The binder covered a mostly helical patch on a four-helix bundle protein from an Omnitrophica bacterium. The patch combined leucine and isoleucine side chains with several glutamates and a few uncharged polar residues. The starting design, a 71-residue minibinder, met it with its first two helices and nearby loops.

Target sequence: MQEASYKKLIAYQKSFDLVKRVYKLTGSFPKAELYGIVSQIRRASVSVPINIAEGYMRGTKEYRQFLKIALGSSAEVETLLCLSKELNFVSSLEYEKIYGINLEVIDHIHK

Starting binder sequence: SEFSLDRLLRRLEYLPMSVGLLESFLRVVKQKAGKSESTERKVERFLRKKLKHHPEADRERIMRRLREVFS

Predicted structure:
């Protein structure tokens, strides 16, 4: 099968990496957060590549609308990472790494 | 860097928040924020804005947790 062209987008590739890192990071969070931070940050992270891909596949008119949704979801990821750091679930080193990947996603969405 | 309730509230201003996430937020407040009446009122105003469209049971649950944090 020919690979879909949106998979070549740097924003998509970085956002997929973001999802994997968020799932790995939150796997160690306390059980009390399962329906709090874990649920919300995972949902927000998955929304990013999905909306990039859907916008791309729908075409020029709708692309901007879906990229706006993806940006909103990346902002949610950033905020929830900050909350996770404040609760000491994430080391400063881990925070900076994932924060940096999320910033790259945002930058590539803006082009 | 140093904890700032005002900065956290600004970051959360436009974030849709489930009951579970509001409880996570209150855990941060319990651990990091001062216990003054002015801080409690500020947090209460924030929670009431976030709970505007939540069921009454959710509002009661979260307001009970707020009281526990500042007791």
């Amino acid at each position: 099968m020919q690979e879909a062209s949106y998979k070549k987008l740097i924003a998509y590739q970085k956002s997929f990496d973001l999802v994997k890192r968020v799932y790995k990071l939150t796997g160690s969070f306390p059980k009390a957060e399962l329906y709090g931070i874990v649920s919300q940050i995972r949902r927000a992270s998955v929304s990013v590549p999905i909306n990039i891909a859907e916008g791309y596949m729908r075409g020029t008119k709708e692309y901007r609308q879906f990229l706006k949704i993806a940006l909103g979801s990346s902002a949610e990821v950033e905020t929830l990472l900050c909350l996770s750091k404040e609760l000491n679930f994430v080391s400063s080193l881990e925070y900076e790494k994932i924060y940096g990947i999320n910033l790259e996603v945002i930058d590539h969405i803006h082009k | 860097s140093e904890f700032s309730l005002d900065r956290l509230l600004r970051r959360l201003e436009y974030l849709p928040m489930s009951v579970g996430l509001l409880e996570s937020f209150l855990r941060v407040v319990k651990q990091k924020a001062g216990k003054s009446e002015s801080t409690e009122r500020k947090v209460e105003r924030f929670l009431r804005k976030k709970l505007k469209h939540h069921p009454e049971a959710d509002r009661e649950r979260i307001m009970r947790r707020l009281r526990e944090v500042f007791s």

All structures and changes in binding described here came from computation, and none was observed in an experiment. Each round began from the best design so far, and every substitution was in the binder.

## Round 1: P16→Y

Per the model, P16→Y left binding about level with the starting design. Binder P16, in the loop between the first two helices, had only grazed target Q40 and E76. Y16 formed a backbone hydrogen bond to Q40. Replacing proline frees a backbone amide and loosens a loop, so a small gain may have been offset by added flexibility. Proline was retained.

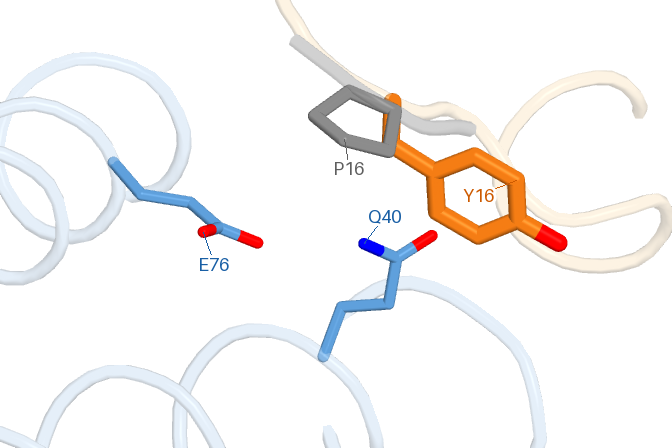
P16→Y near target Q40 and E76, with the old side chain in gray, the new one in orange and target residues in blue. These views use one predicted model apiece and draw its polar contacts as dashes; the description keeps to bonds found in a majority of the models.

## Round 2: L15→F and L21→A

Compared with the best design so far, L15→F with L21→A was computed to bind worse. Binder L15, in the loop, had rested against target E76, while L21 in helix 2 had lain against target I37, Q40 and L80. The variant could not be placed reliably on the target. Alanine may have left a gap at position 21, or phenylalanine may have crowded the loop, but the two effects could not be separated. Both substitutions were dropped.

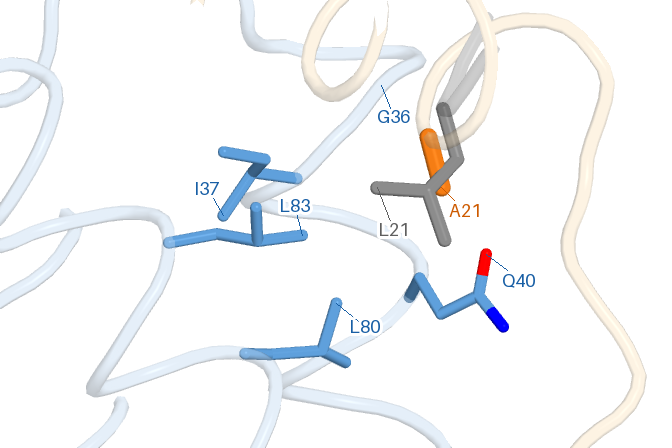
L21→A with target G36, I37, Q40, L80 and L83.

## Round 3: V28→Q

The prediction classed V28→Q as affinity-reducing. Binder V28 in helix 2 had nestled against target L83, E86 and L87, and with glutamine the binding arrangement became uncertain. A longer side chain ending in an amide probably suited this leucine-lined spot poorly, since burying an amide is costly unless it finds hydrogen-bonding partners. Valine stayed.

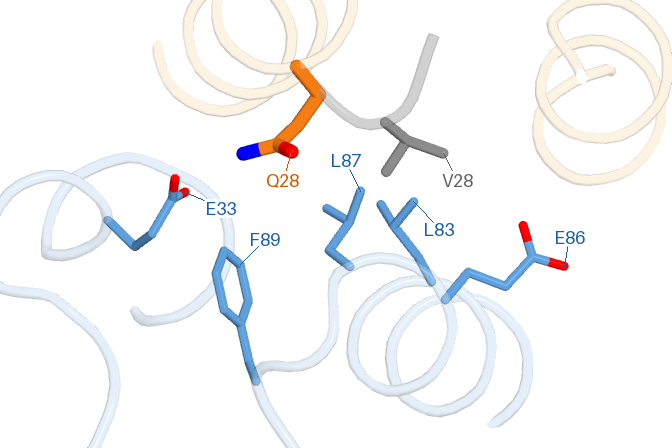
V28→Q with target E33, L83, E86, L87 and F89.

## Round 4: R11→Q

When it came to R11→Q, predicted binding stayed about where it was. Binder R11 in helix 1 had formed a salt bridge with target E78 and leaned on C82, whereas Q11 only brushed T79 and C82. The salt bridge therefore appeared dispensable in this design, at least when a fairly long polar side chain took the place of arginine. The substitution was not carried forward.

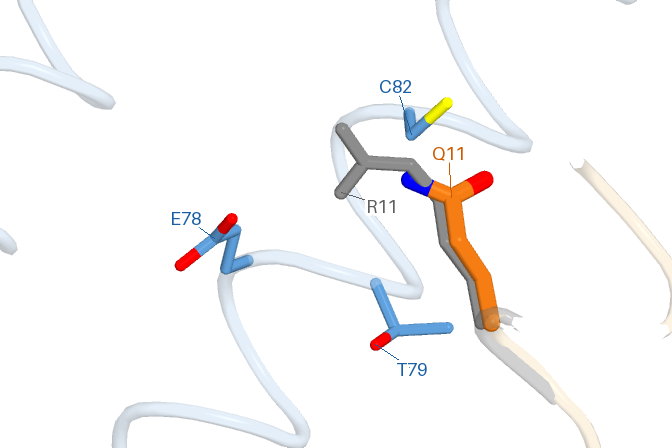
R11→Q with target E78, T79 and C82.

## Round 5: F3→M, L8→Y and R11→Y

After F3→M, L8→Y and R11→Y, the binder showed a predicted loss in affinity relative to the best design so far. Binder F3, in the N-terminal loop, had lain against target E86. In helix 1, L8 had contacted target L83, and R11 had reached E78 and C82. No dependable placement emerged for the variant. Two bulky rings on one face of the helix may have been hard to accommodate, although no single substitution could be blamed. All three were discarded.

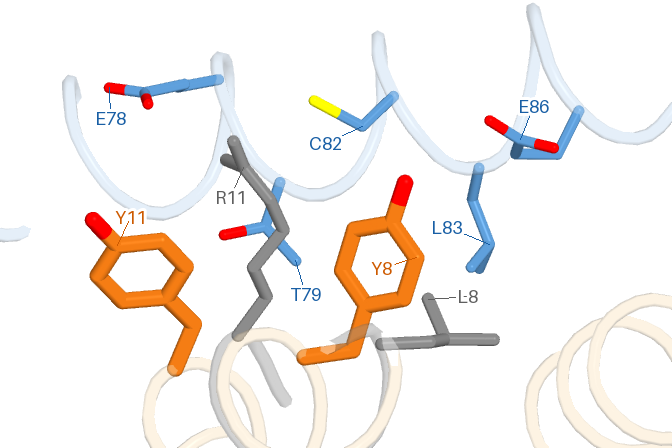
R11→Y and L8→Y with target E78, T79, C82, L83 and E86.

## Round 6: L8→R and Q31→G

For the variant with L8→R and Q31→G, binding was expected to deteriorate. Binder L8 had made a nonpolar contact with target L83, and Q31 in helix 2 had only skimmed target E86 and L87. The model could not settle on how the variant bound. Arginine would bring a charge toward a leucine, and glycine tends to destabilize helices, so either could have contributed. Neither was kept.

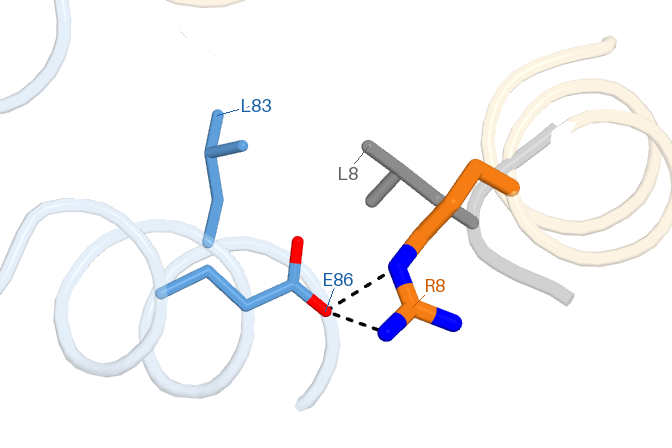
L8→R with target L83 and E86.

## Round 7: R27→I

According to the model, R27→I moved binding downward from the best design so far. Binder R27 in helix 2 had formed a salt bridge with target E33, and the isoleucine variant had no well-defined position on the target. Isoleucine can neither pair with a carboxylate nor donate a hydrogen bond from its side chain, which suggested that E33 needed a polar partner. The substitution was rejected.

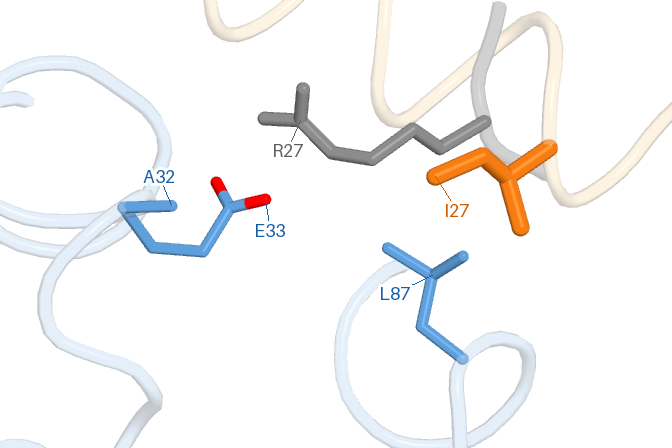
R27→I with target A32, E33 and L87.

## Round 8: S24→I

Set against the best design so far, S24→I was computed to bind far better. Binder S24 in helix 2 had hydrogen-bonded to target E33 and touched I37. Isoleucine gave up the hydrogen bond but spanned target I37 and L83. The likely explanation was that a larger nonpolar side chain covered hydrophobic surface that serine had left unfilled.

The binder also shifted on the target. Binder L8 moved from target L83 to E86, L15 moved from E76 to E78, L12 gained contact with C82, and L21 left I37. Some of the benefit may have come from this reseating. The variant became the best design so far.

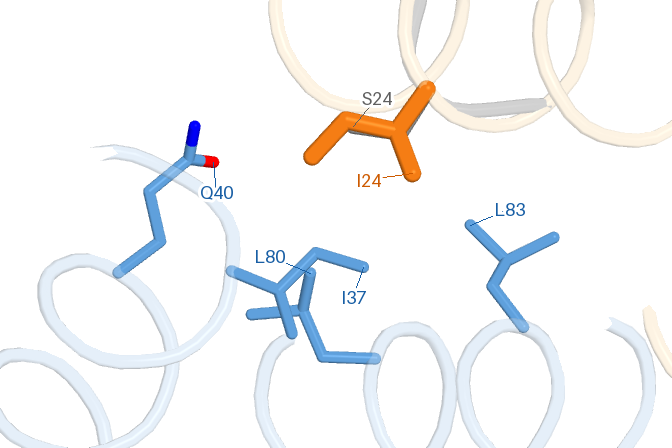
S24→I with target I37, Q40, L80 and L83, with the old binder laid onto the new pose.

## Round 9: R27→Q

R27→Q was predicted to be affinity-reducing relative to the design carrying I24. The salt bridge from binder R27 to target E33 gave way to a glancing contact from Q27. Glutamine is shorter than arginine and uncharged, and in this setting it apparently did not engage E33 well enough to compensate. Arginine was retained in this round.

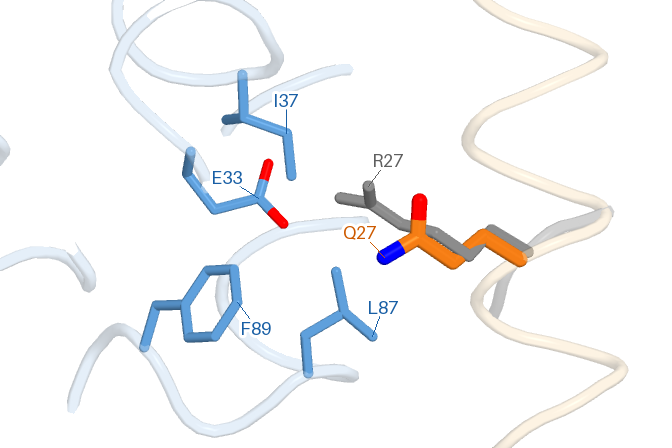
R27→Q with target E33, I37, L87 and F89.

## Round 10: F3→N and L15→R

As for F3→N with L15→R, predicted binding got worse. Binder F3 had rested on target E86, but N3 made no lasting contact. Binder L15 had lain against target E78 and T79, whereas R15 stayed against E78 and formed a salt bridge with it. Meanwhile, binder L12 lost target T79 and C82, and binder M17 lost T79. The new charge pair evidently did not make up for the lost packing, though the responsible substitution was not isolated. Both were dropped.

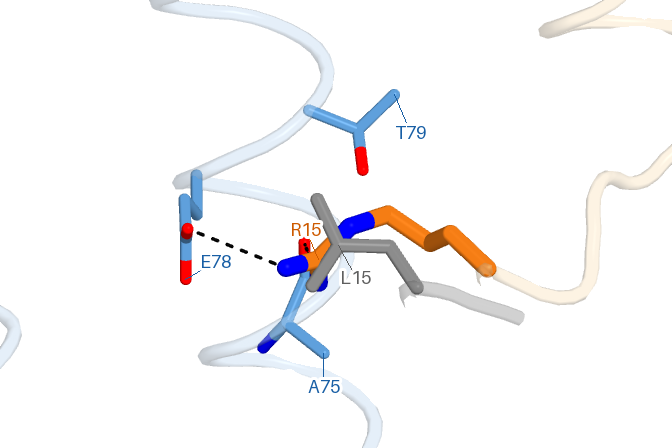
L15→R with target A75, E78 and T79.

## Round 11: L21→T, R27→Q and K30→E

After L21→T, R27→Q and K30→E, the binder showed a predicted gain in affinity over the best design so far. In the shifted arrangement, binder L21 had contacted target E76, T79 and L80. T21 preserved those contacts and added a hydrogen bond to E76, a plausible fit for a side chain that offers both a methyl and a hydroxyl. Binder Q27 replaced the salt bridge to target E33 with a hydrogen bond, while position 30, also in helix 2, had no persistent target contact before or after.

Elsewhere, binder S18 gained a hydrogen bond to target E76, I24 reached G36, L8 returned from E86 to L83, and L12 lost C82. Because R27→Q alone had been unfavorable, its effect either depended on the accompanying substitutions or was outweighed by them. T21 was a plausible contributor but was never tested alone. All three were carried forward.

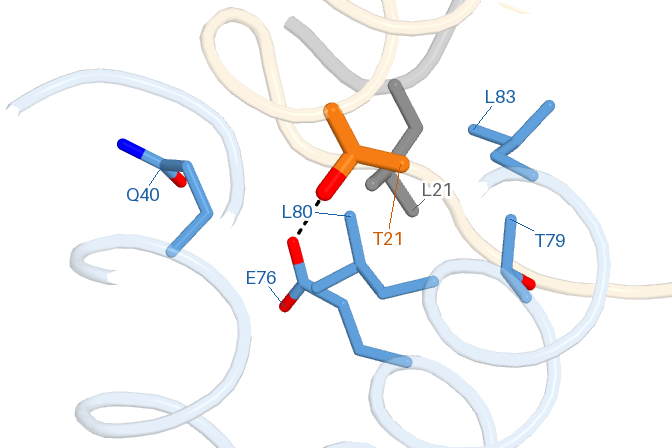
L21→T with target Q40, E76, T79, L80 and L83.

## Round 12: L12→S

For the L12→S variant, binding was expected to deteriorate sharply. Binder L12 in helix 1 had pressed against target T79, which serine scarcely reached. The size of the loss suggested that the nonpolar bulk of leucine mattered here, both for covering T79 and perhaps for supporting the binder's own fold. Leucine stayed.

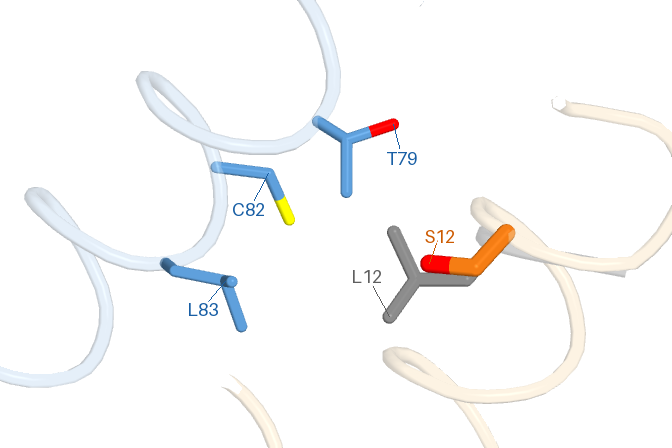
L12→S with target T79, C82 and L83.

## Round 13: R11→A

Per the model, R11→A moved binding far below that of the best design so far. Binder R11 lost its salt bridge with target E78, and A11 only grazed C82. A new contact between binder L12 and target C82 did not compensate. Since glutamine had been tolerated in round 4, charge alone was an unlikely explanation. The position may have needed a side chain with reach, or arginine may have become more important after the binder shifted. The substitution was rejected.

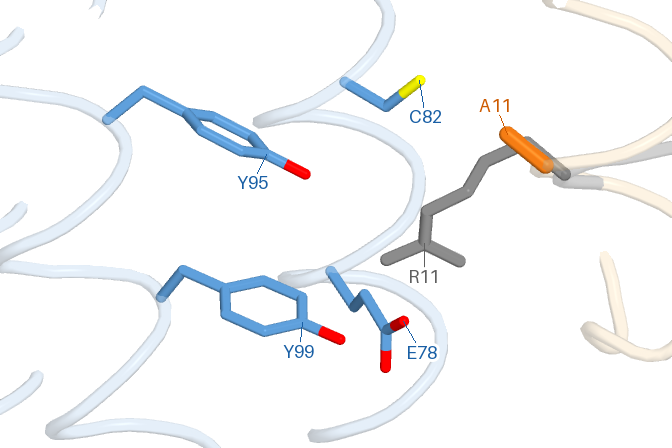
R11→A with target E78, C82, Y95 and Y99.

## Round 14: L15→A and I62→V

Compared with the best design so far, L15→A with I62→V was computed to bind better. Binder L15 had contacted target E78 and T79, whereas A15 only brushed T79. Position 62, in helix 4, had no sustained target contact with either side chain. In helix 2, binder Q27 gained contact with target L87, and V28 with E86.

A smaller loop residue may have let helix 2 settle closer, which would be consistent with the poorer variants that carried phenylalanine or arginine at position 15. However, that position never changed alone, and an internal effect of V62 remained possible. Both substitutions were kept.

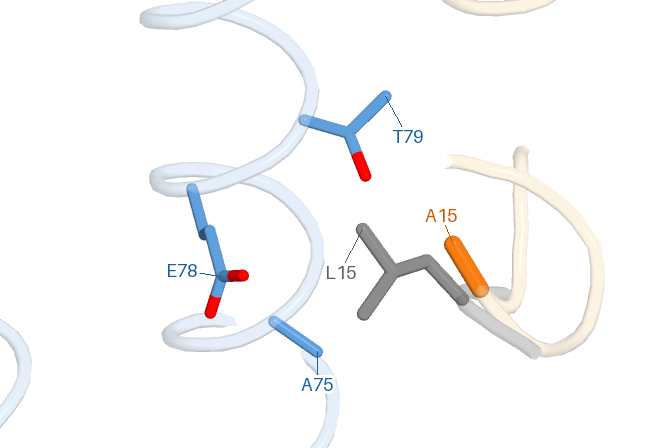
L15→A with target A75, E78 and T79.

## Round 15: K52→A and L66→K

The prediction classed K52→A with L66→K as roughly affinity-neutral. Binder positions 52 and 66 lay in helices 3 and 4, and neither engaged the target consistently before or after substitution. Moving a positive charge between sites outside the interface appeared to matter little, and the pair was not adopted.

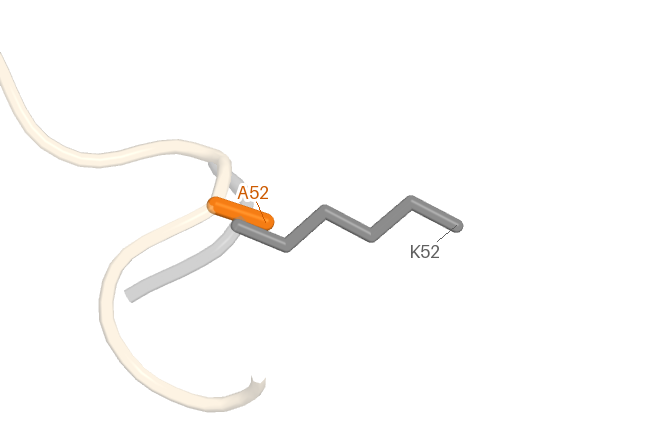
K52→A, with no target residue near enough to be drawn.

## Round 16: S38→E

With S38→E, predicted binding stayed essentially where it was. Neither serine nor glutamate at this position in the binder's helix 3 held a contact with the target. A backbone hydrogen bond appeared between binder S18 and target E76, but it brought no clear benefit. Serine was retained.

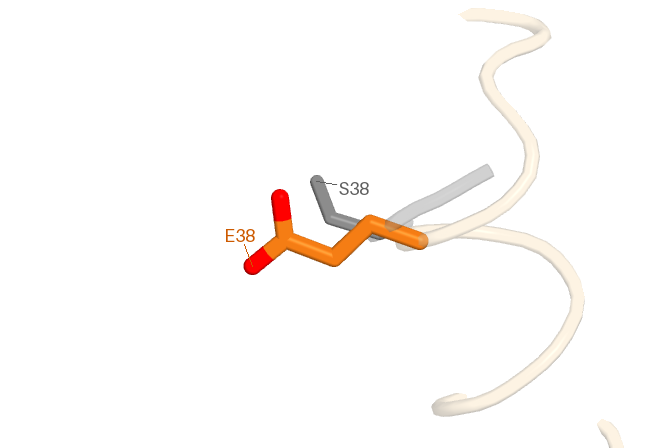
S38→E, with no target residue close enough to be shown.

## Round 17: Y14→H, V19→A and K52→A

After Y14→H, V19→A and K52→A, the binder showed approximate parity in predicted affinity with the best design so far. Binder positions 14 in the loop, 19 in helix 2 and 52 in helix 3 made no regular target contact in either version. Although the first two lay close in sequence to interface residues, they seemed to tolerate smaller side chains. None of the three was kept.

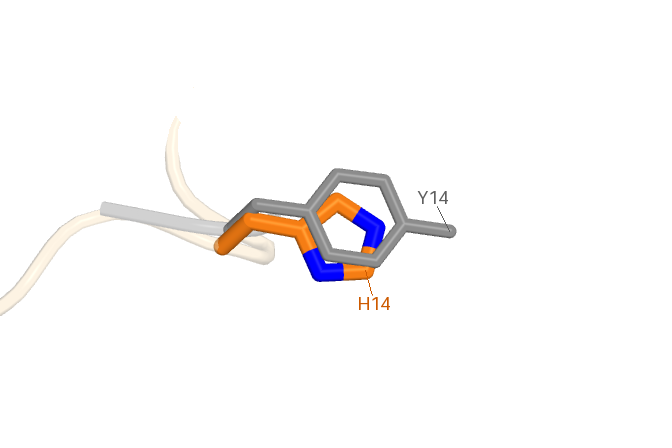
Y14→H, with no target residue within drawing range.

## The final design

The best design overall came from round 14 and carried L15→A, L21→T, S24→I, R27→Q, K30→E and I62→V. It was predicted to bind far better than the starting design, and its interface was modelled with confidence.

Final binder sequence: SEFSLDRLLRRLEYAPMSVGTLEIFLQVVEQKAGKSESTERKVERFLRKKLKHHPEADRERVMRRLREVFS

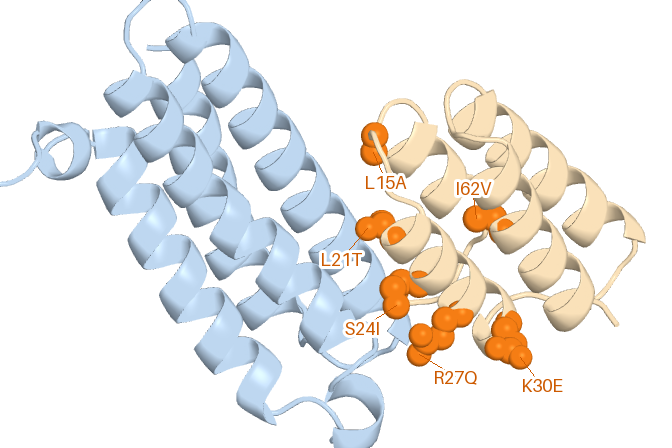
The whole final complex, with the target in pale blue, the binder in pale orange and side chains that differ from the start as orange spheres.

## What the predictions favored for this target

The predictions favored a nonpolar center on binder helix 2. I24, from the one single substitution that gave a large predicted gain, ended up against target G36, I37, Q40, L80 and L83. Binder F25 also met L83, and compact V28 lay against L83, E86 and L87. Helix 1 extended this surface, with binder L8 on target L83 and L12 on T79, while binder F3 rested on target E86.

Around that center, the favored design offered hydrogen-bond donors to the target. Binder S18 and T21 bonded to target E76, Q27 to E33, and K32 to the backbone of E86. Position 27 appeared to need a polar partner for E33, with glutamine accepted only alongside other substitutions. Position 11 favored a long polar side chain, and in the final model binder R11 lay against target C82 and hydrogen-bonded to Y95. In the loop, binder P16 and M17 contacted target A75 and T79, respectively, and a small residue at position 15 was tentatively preferred.

The predictions argued against shrinking binder positions 11 or 12 to alanine or serine, placing a polar amide at 28, or facing target E33 with a nonpolar residue at 27. They also discouraged giving up packing for an extra salt bridge, despite the target's many glutamates. Substitutions confined to positions outside the interface offered no clear predicted gain.